The target is a bacterial serine acetyltransferase, possibly a single domain of it: MNVYKWYKVSRVLYEWKIPFIPGFITYLIRFIFGCYIPFSARIGKRTTLGYGGLGIVIHRRAIIGDNCIINAGVTIGGTSKKNNVPKLGDKVYVGTGAKILGPVSIGNNVVIGANAVVLKDIPDNCMVVGIPAKIVKTDINIDNYL

The starting binder is an antibody Fv: VH: QVQLQQSDAELVKPGASVKISCKASGYTFTSNIIHWAKQKPEQGLEWIGYIAVSDGEIKYNEKFKGKATLTADKSSSTAYMQLNSLTSEDSAVYFCKRSGKDHWGQGTTLTVSS VL: DIQMTQSPASLSVSVGETVTITCRASENTDLEIAWYQQKQGKSPQLLVYASNKLADGVPSRFSGSGSGTQYSLKINSLQSEDFGSYYCQHLGDTPHTFGGGTRLEIK

Folding the sequences together gives this model.
Amino acid sequence: MNVYKWYKVSRVLYEWKIPFIPGFITYLIRFIFGCYIPFSARIGKRTTLGYGGLGIVIHRRAIIGDNCIINAGVTIGGTSKKNNVPKLGDKVYVGTGAKILGPVSIGNNVVIGANAVVLKDIPDNCMVVGIPAKIVKTDINIDNYL
Amino acid sequence: QVQLQQSDAELVKPGASVKISCKASGYTFTSNIIHWAKQKPEQGLEWIGYIAVSDGEIKYNEKFKGKATLTADKSSSTAYMQLNSLTSEDSAVYFCKRSGKDHWGQGTTLTVSS
Amino acid sequence: DIQMTQSPASLSVSVGETVTITCRASENTDLEIAWYQQKQGKSPQLLVYASNKLADGVPSRFSGSGSGTQYSLKINSLQSEDFGSYYCQHLGDTPHTFGGGTRLEIK
């Protein structure tokens, strides 16, 4: 059973307003898989949590679209005292260890390189790498990376 | 519907400056990259550069550094290209284009005449 | 900078004929090639992206091919609405240079 299915069960129960059980599942996910994938985050269909989610940390209010790949060690988090949190579009590839921090919007069809640190909004159809992340390609064909 | 509306044609004298606008509608302006291109009459297209509206990152074709300055205004959803020290070689149609498959502005004709 | 050499510069052909336009890049562009059609007085319009993928709404008589440094656009069974100018562009490392263009005139 993969970690996304565990998350999805917790999310469905949360949407049905079942108390306590969604939080317990989030706790079990952390204990069993070594990741933080909370029931309150919105994670779209067919999105893959790589390597069983190992080391992934997702903010409890994060929004992640459909058909994404979130690899191991990725952090999708907010910054202190800011109400807005990361929002990822559809078909986003997040490389191993990347950090997406603060109230940033990631467009559709985006590749985020391994260990990149994303602190600003990322437009559609591009590849970003580095610390801090900078655009290295525009107008990419995302199907080459998913 | 995505639309890029460029400013009207300009007739200017040599040595002047001009600022061409490209107003975006029908999508989130900050989610895209705006490219600029030049086309002289009966000649090919030249890529000028791009601006990533989200963080202000700009790349120029080296040929146009010093000639063109790219900016964007998030509040009005408008990208701008300023052309300085105009000569007759700058007479052309200028296009803006959204990054992605098929969204071009209608073009802005610049005529530099003495 | 990657240079794009497009040929031929112009063609006069009849409706129903098959046309091939080529672009040669000075360096490998890794299939990041776009082809555009431009009618006189209009903006360019995308025909092909990623060297061989048709843009939405483009008739199947258009096709792209190529790899490495050599790319082509083929138009089968030419129609009267296909006349105009055609450009290739690479979308690899900046600058994203265009080919010199091909003016397609229909006899």
């Amino acid at each position: 059973m993969n970690v996304y299915k565990w998350y999805k069960v917790s999310r469905v129960l949360y949407e049905w307003k079942i108390p306590f059980i969604p939080g317990f599942i989030t706790y079990l996910i952390r204990f069993i898989f070594g990741c933080y994938i909370p029931f309150s985050a919105r994670i779209g269909k067919r999105t893959t949590l790589g390597y069983g989610g190992l080391g992934i940390v997702i903010h409890r209010r994060a929004i992640i679209g459909d058909n994404c790949i979130i690899n191991a060690g990725v952090t999708i988090g907010g910054t202190s005292k800011k109400n807005n949190v990361p929002k990822l579009g559809d078909k986003v590839y997040v490389g191993t260890g990347a950090k997406i921090l603060g109230p940033v919007s990631i467009g559709n069809n985006v590749v985020i390189g391994a260990n990149a640190v994303v602190l600003k909004d990322i437009p559609d159809n591009c590849m970003v790498v580095g610390i801090p992340a900078k655009i290295v390609k525009t107008d990419i064909n995302i199907d080459n990376y998913l | 519907q995505v639309q890029l509306q460029q400013s009207d044609a300009e007739l200017v004298k040599p040595g002047a400056s001009v600022k061409i606008s490209c107003k975006a509608s029908g999508y989130t302006f900050t989610s895209n990259i705006i490219h600029w291109a030049k086309q002289k009459p009966e000649q090919g297209l030249e890529w000028i550069g791009y601006i990533a509206v989200s963080d202000g990152e700009i790349k120029y074709n080296e040929k146009f550094k010093g000639k063109a300055t790219l900016t964007a205004d998030k509040s009005s959803s408008t990208a701008y290209m300023q052309l300085n020290s105009l000569t007759s070689e700058d007479s052309a149609v200028y296009f803006c284009k959204r990054s992605g498959k098929d969204h071009w502005g209608q073009g802005t004709t610049l005529t530099v005449s003495s | 900078d990657i240079q794009m050499t497009q040929s031929p510069a112009s063609l006069s052909v009849s409706v129903g004929e098959t046309v091939t336009i080529t672009c040669r890049a000075s360096e490998n562009t890794d299939l990041e090639i776009a082809w555009y059609q431009q009618k006189q007085g209009k903006s360019p319009q995308l025909l092909v992206y990623a060297s061989n993928k048709l843009a939405d709404g483009v008739p199947s008589r258009f096709s792209g091919s190529g790899s490495g440094t050599q790319y082509s656009l083929k138009i089968n069974s030419l129609q009267s609405e296909d006349f105009g100018s055609y450009y290739c562009q690479h979308l690899g490392d900046t600058p994203h240079t265009f080919g010199g263009g091909t003016r397609l005139e229909i006899k």

Antibody residues are marked HC (heavy chain) or LC (light chain), and unmarked residues belong to the target. Numbering runs sequentially along each chain, not by an antibody scheme. All structures and outcomes here are computer predictions, not measurements.

The site centers on two stretches of loop and strand, Lys120 to Cys126 and Ala133 to Asn141. Initially, HC Ser31 and HC Ser54 hydrogen-bond to the backbones of Asp124 and Asp121, respectively, while HC Ile33 spans Pro123 and Thr138. Asp139 forms a salt bridge with HC Lys97 and hydrogen bonds with HC His35, HC Ser99 and HC Gly100. LC Glu32 pairs with Lys137. Each design is compared with the working design, the best so far.

## Design 1: HC S54K

HC S54K ranks far worse than the starting antibody. The serine rests against Asp121 and bonds to its backbone. With lysine, the complex cannot be modelled reliably, so there are no new contacts to explain the drop.

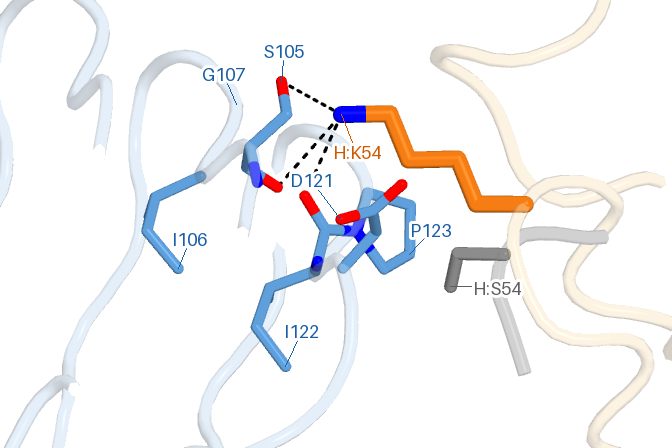
HC S54K near Asp121, Ile122 and Pro123, with the old side chain gray, the new one orange and target residues blue. The close-ups each come from a single predicted structure, whose polar contacts are dashed; the text follows the consensus of the predictions, so the two can differ.

## Design 2: LC A50F

LC A50F leaves the ranking about the same and is not kept. Alanine touches Asn141, and the larger phenylalanine also reaches Ile140. However, the salt bridge between HC Lys97 and Asp139 disappears, perhaps cancelling the added hydrophobic contact.

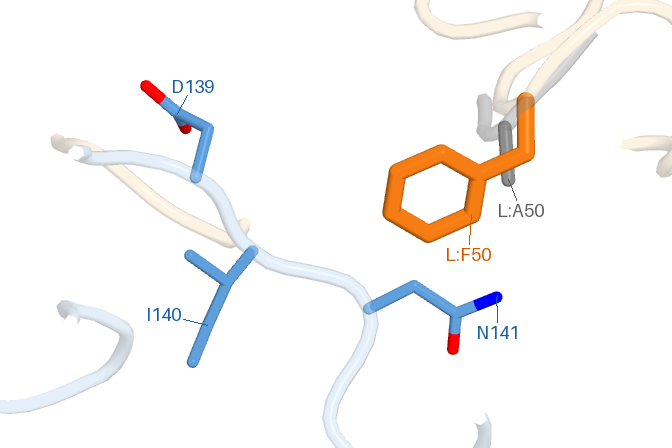
LC A50F beside Asp139, Ile140 and Asn141.

## Design 3: HC S31V

HC S31V is predicted to bind far worse. Serine pairs its backbone with that of Asp124, a bond valine could in principle retain. No trustworthy bound structure emerges for valine, leaving the cause open.

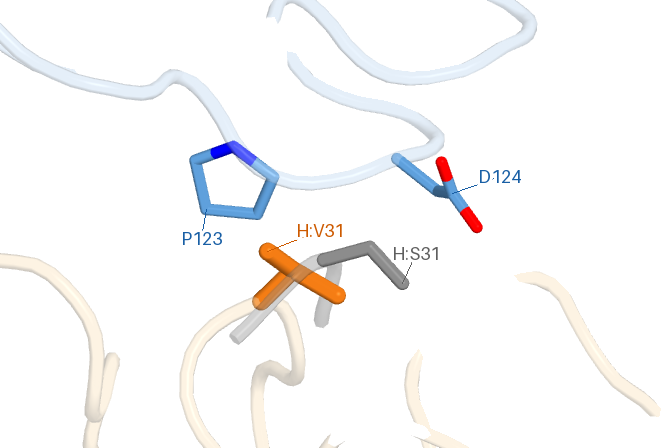
HC S31V with Pro123 and Asp124.

## Design 4: HC N32S + LC L91R

HC N32S + LC L91R comes out ahead in the prediction and becomes the working design. LC Leu91 places a nonpolar side chain against charged Asp139, whereas arginine keeps that contact and adds a salt bridge. HC Asn32 grazes Pro123 and Asp124, and serine grazes only Pro123. The charge pairing is a plausible explanation, but neither replacement is tested alone.

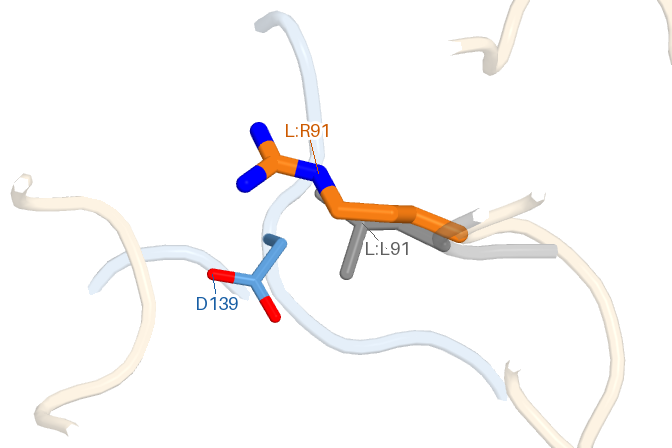
LC L91R next to Asp139.

## Design 5: HC G100I + LC G92N

HC G100I + LC G92N underperforms in silico, so both glycines stay. HC Ile100 lies against Asn125 but lacks glycine's backbone hydrogen bond to Asp139. LC Asn92 gains a hydrogen bond to Lys137, while LC Glu32 loses its salt bridge to that lysine. The losses may outweigh the gains, though neither replacement can be singled out.

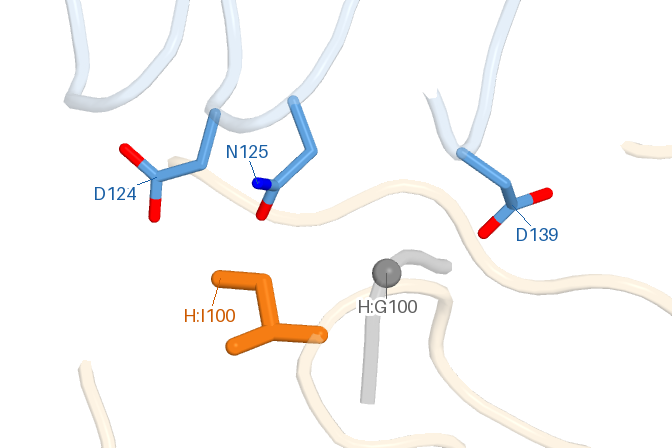
HC G100I with Asp124, Asn125 and Asp139.

## Design 6: HC D55N

HC D55N ranks far better and is carried forward. Like aspartate, asparagine leans on Lys120, but it also hydrogen-bonds to the Asp121 backbone. An amide can donate a hydrogen bond where a similarly sized carboxylate cannot, and removing a negative charge near Asp121 probably helps too. Nearby, HC Glu57 gains contact with Lys134.

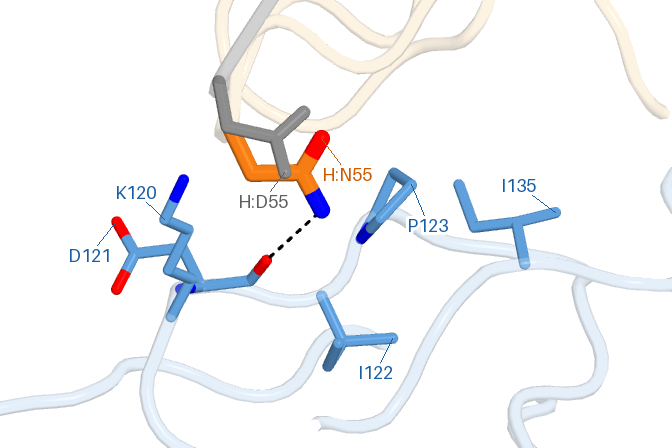
HC D55N near Lys120, Asp121 and Ile122.

## Design 7: HC H35T

With HC H35T, predicted binding is essentially unchanged, and histidine stays. Histidine hydrogen-bonds to Thr138 and Asp139, while the shorter threonine makes no lasting contact. HC Ser99 also loses its bond to the Asp139 backbone. The contacts do not explain why these losses are tolerated.

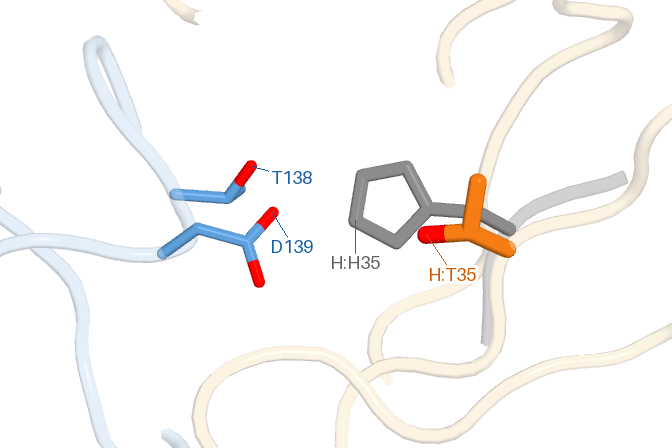
HC H35T with Thr138 and Asp139.

## Design 8: LC E32D

LC E32D roughly ties with the working design and is not adopted. Aspartate, a carbon shorter, gives up glutamate's packing against Lys137 but preserves the salt bridge. Charge may matter more here than length.

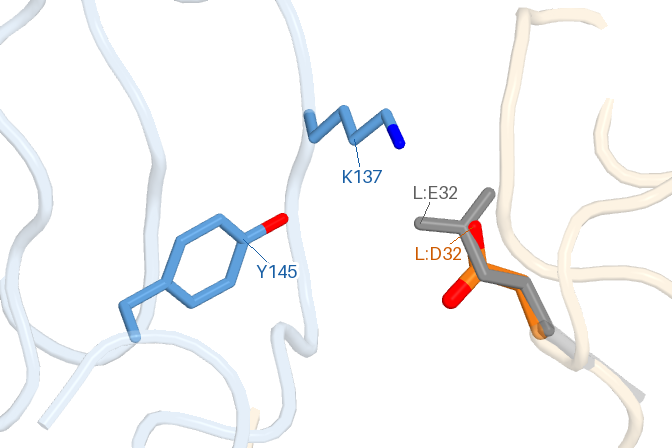
LC E32D beside Lys137 and Tyr145.

## Design 9: HC S31R

HC S31R ranks about the same, so serine remains. In the working design, serine bonds to both the backbone and side chain of Asp124. Arginine keeps the backbone pairing, forms a salt bridge with Asp124 and hydrogen-bonds to Asn108. Loss of the bond between HC His35 and Asp139 may offset these gains.

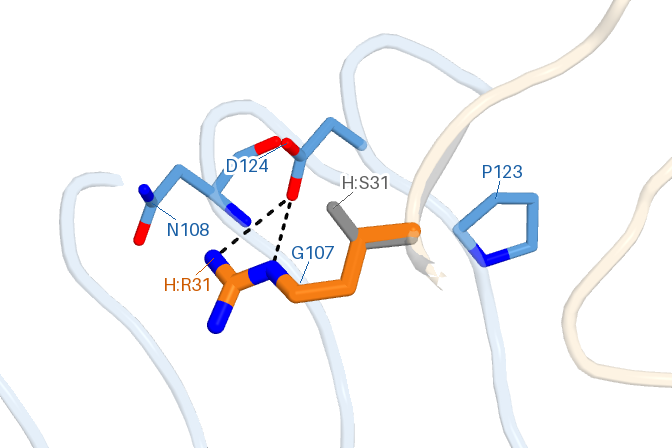
HC S31R near Asn108, Pro123 and Asp124.

## Design 10: HC I33F + HC H35N

HC I33F + HC H35N makes little difference in the prediction and is set aside. Phenylalanine extends isoleucine's contacts with Pro123 and Thr138 to Cys126 and Ile135, while asparagine loses histidine's hold on Thr138 and Asp139. Also gone are a hydrogen bond from HC Ser31 to Asp124, the HC Lys97 salt bridge, and the bond from HC Ser99 to the Asp139 backbone. Broader hydrophobic packing may balance the polar losses.

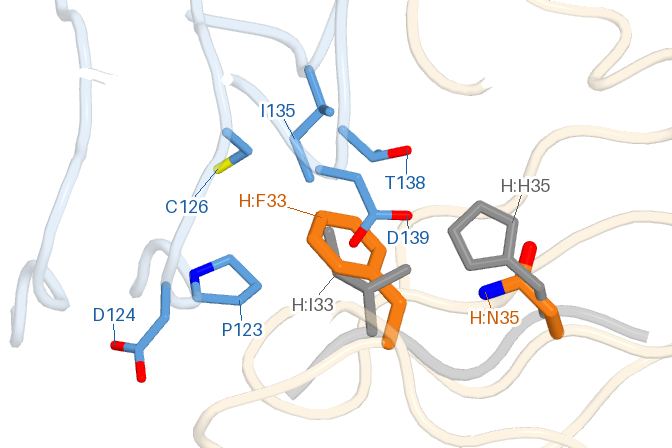
HC I33F + HC H35N among Pro123, Cys126, Ile135, Thr138 and Asp139.

## Design 11: HC S32G

The ranking holds steady with HC S32G, which is not retained. Serine and glycine both only brush Pro123, suggesting that the serine side chain contributes little directly.

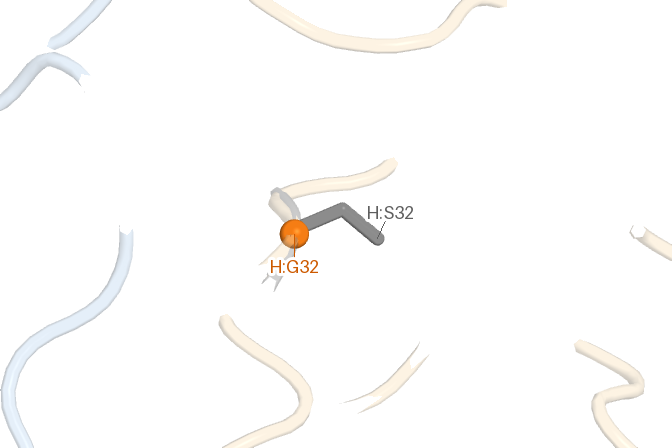
HC S32G, with no target residue close enough to be drawn.

## Design 12: HC S54Y + LC H96T

HC S54Y + LC H96T is predicted to destabilize the complex and is dropped. HC Ser54 now only skims Asp121, Ile122 and Pro123, whereas tyrosine presses against these and Ser105. LC Thr96 loses histidine's faint contact with Thr138 and Asp139, and the salt bridge from LC Glu32 to Lys137 breaks. Either replacement could be responsible.

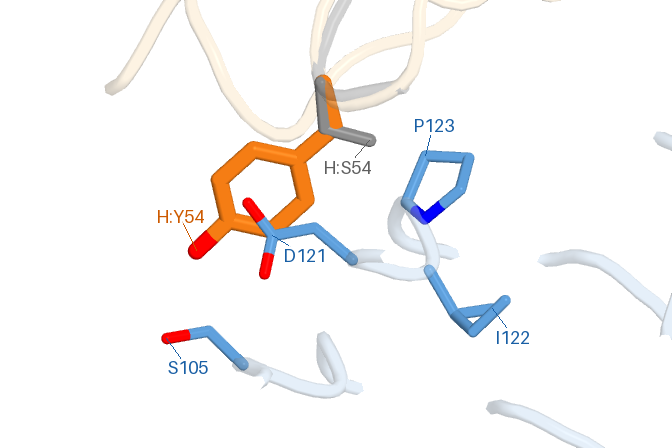
HC S54Y with Ser105, Asp121, Ile122 and Pro123.

## Design 13: HC K59R

HC K59R comes out about level in silico, and lysine stays. Lysine has no consistent target partner, while arginine reaches the Ile135 backbone with a hydrogen bond. Such a bond may add little if it merely replaces one with water.

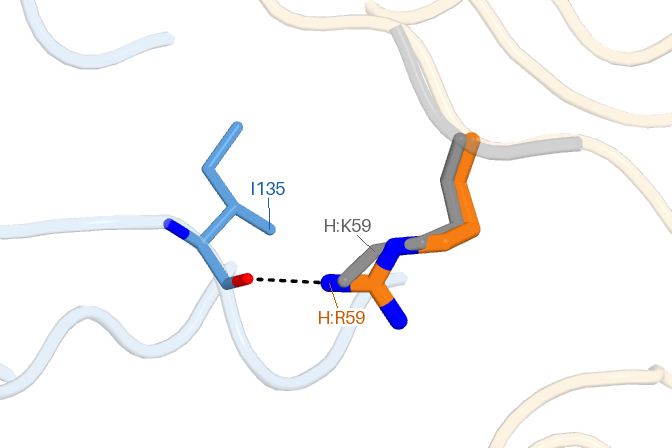
HC K59R next to Ile135.

## Design 14: HC S54R

HC S54R comes out behind in the prediction and is discarded. Arginine turns serine's light contact with Asp121, Ile122 and Pro123 into closer packing and bonds to the Ile122 backbone. Meanwhile, HC Ser99 loses its hydrogen bonds to Asp139. Accommodating a long side chain here may shift the antibody at the expense of contacts elsewhere.

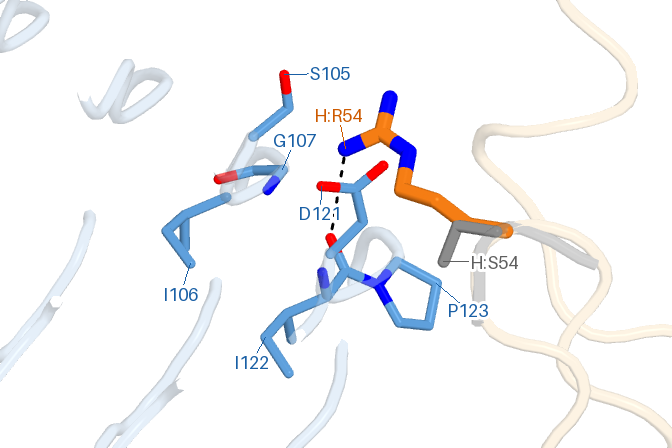
HC S54R near Asp121, Ile122 and Pro123.

## Design 15: LC A50T

LC A50T is predicted to bind about as well as the working design, which stands. Threonine keeps alanine's contact with Asn141 and adds a hydrogen bond to it. As with phenylalanine, extra contact here brings no clear benefit.

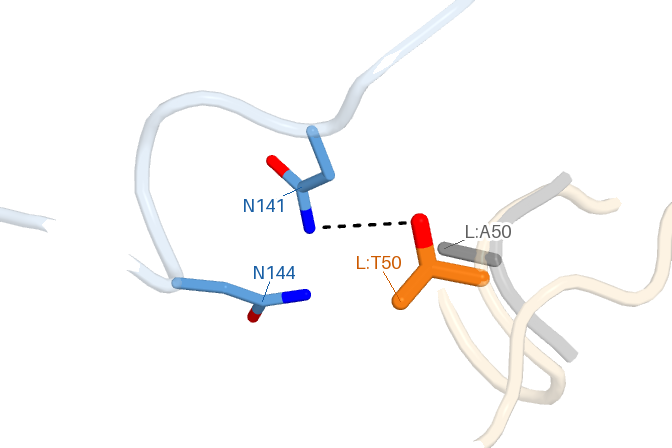
LC A50T beside Asn141 and Asn144.

## Design 16: HC N55G

HC N55G ranks worse, so asparagine is retained. Lacking a side chain, glycine only grazes Lys120 and Asp121 and loses the hydrogen bond to the Asp121 backbone. This suggests that asparagine offers more than the absence of aspartate's charge.

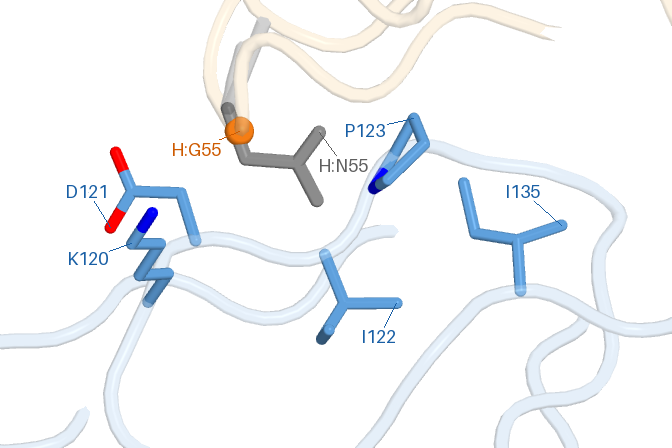
HC N55G near Lys120, Asp121 and Ile122.

## Design 17: HC S54P

HC S54P outperforms the working design in silico and is kept. Where serine makes only glancing contact, proline settles against Asp121 and Pro123. Its compact ring may fill the space without crowding, and its restricted backbone may steady the antibody loop.

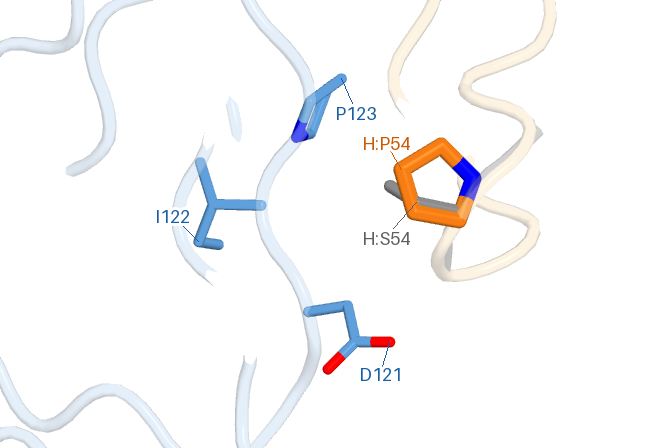
HC S54P with Asp121, Ile122 and Pro123.

## The resulting antibody

Design 17 is the best overall and ranks far better than the start, with a confidently predicted interface. It carries HC N32S + HC S54P + HC D55N + LC L91R.

Its sequence is: VH: QVQLQQSDAELVKPGASVKISCKASGYTFTSSIIHWAKQKPEQGLEWIGYIAVPNGEIKYNEKFKGKATLTADKSSSTAYMQLNSLTSEDSAVYFCKRSGKDHWGQGTTLTVSS VL: DIQMTQSPASLSVSVGETVTITCRASENTDLEIAWYQQKQGKSPQLLVYASNKLADGVPSRFSGSGSGTQYSLKINSLQSEDFGSYYCQHRGDTPHTFGGGTRLEIK

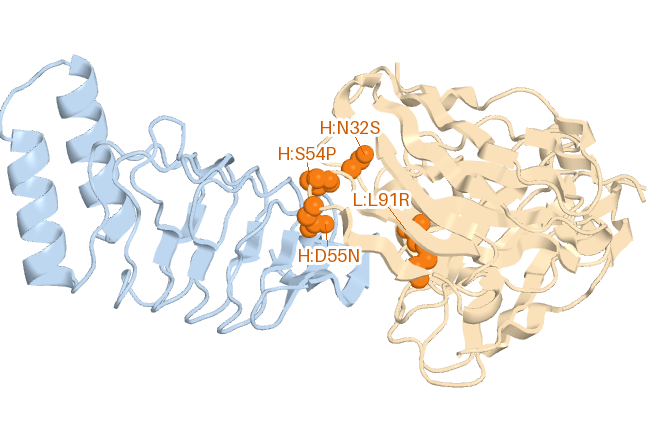
The final complex, with the target pale blue, the antibody pale orange and side chains that differ from the start as orange spheres.

The predictions favor surrounding Asp139 with positive charges and hydrogen-bond donors: HC Lys97, HC Ser99, the HC Gly100 backbone and LC Arg91, whose benefit is seen only together with HC N32S. HC His35 joins this group but appears replaceable. HC Ile33 and HC Tyr50 supply packing against Thr138, and either acidic side chain at LC position 32 suits Lys137.

Along Lys120 to Pro123, the predictions favor a compact proline at HC position 54 and a neutral, hydrogen-bonding asparagine at HC position 55. They argue against long or bulky side chains at HC position 54, aspartate or glycine at HC position 55, and valine at HC position 31, where serine or arginine can keep the backbone pairing with Asp124. New contacts bring no predicted gain when they come at the cost of existing bonds to Asp139 or Lys137.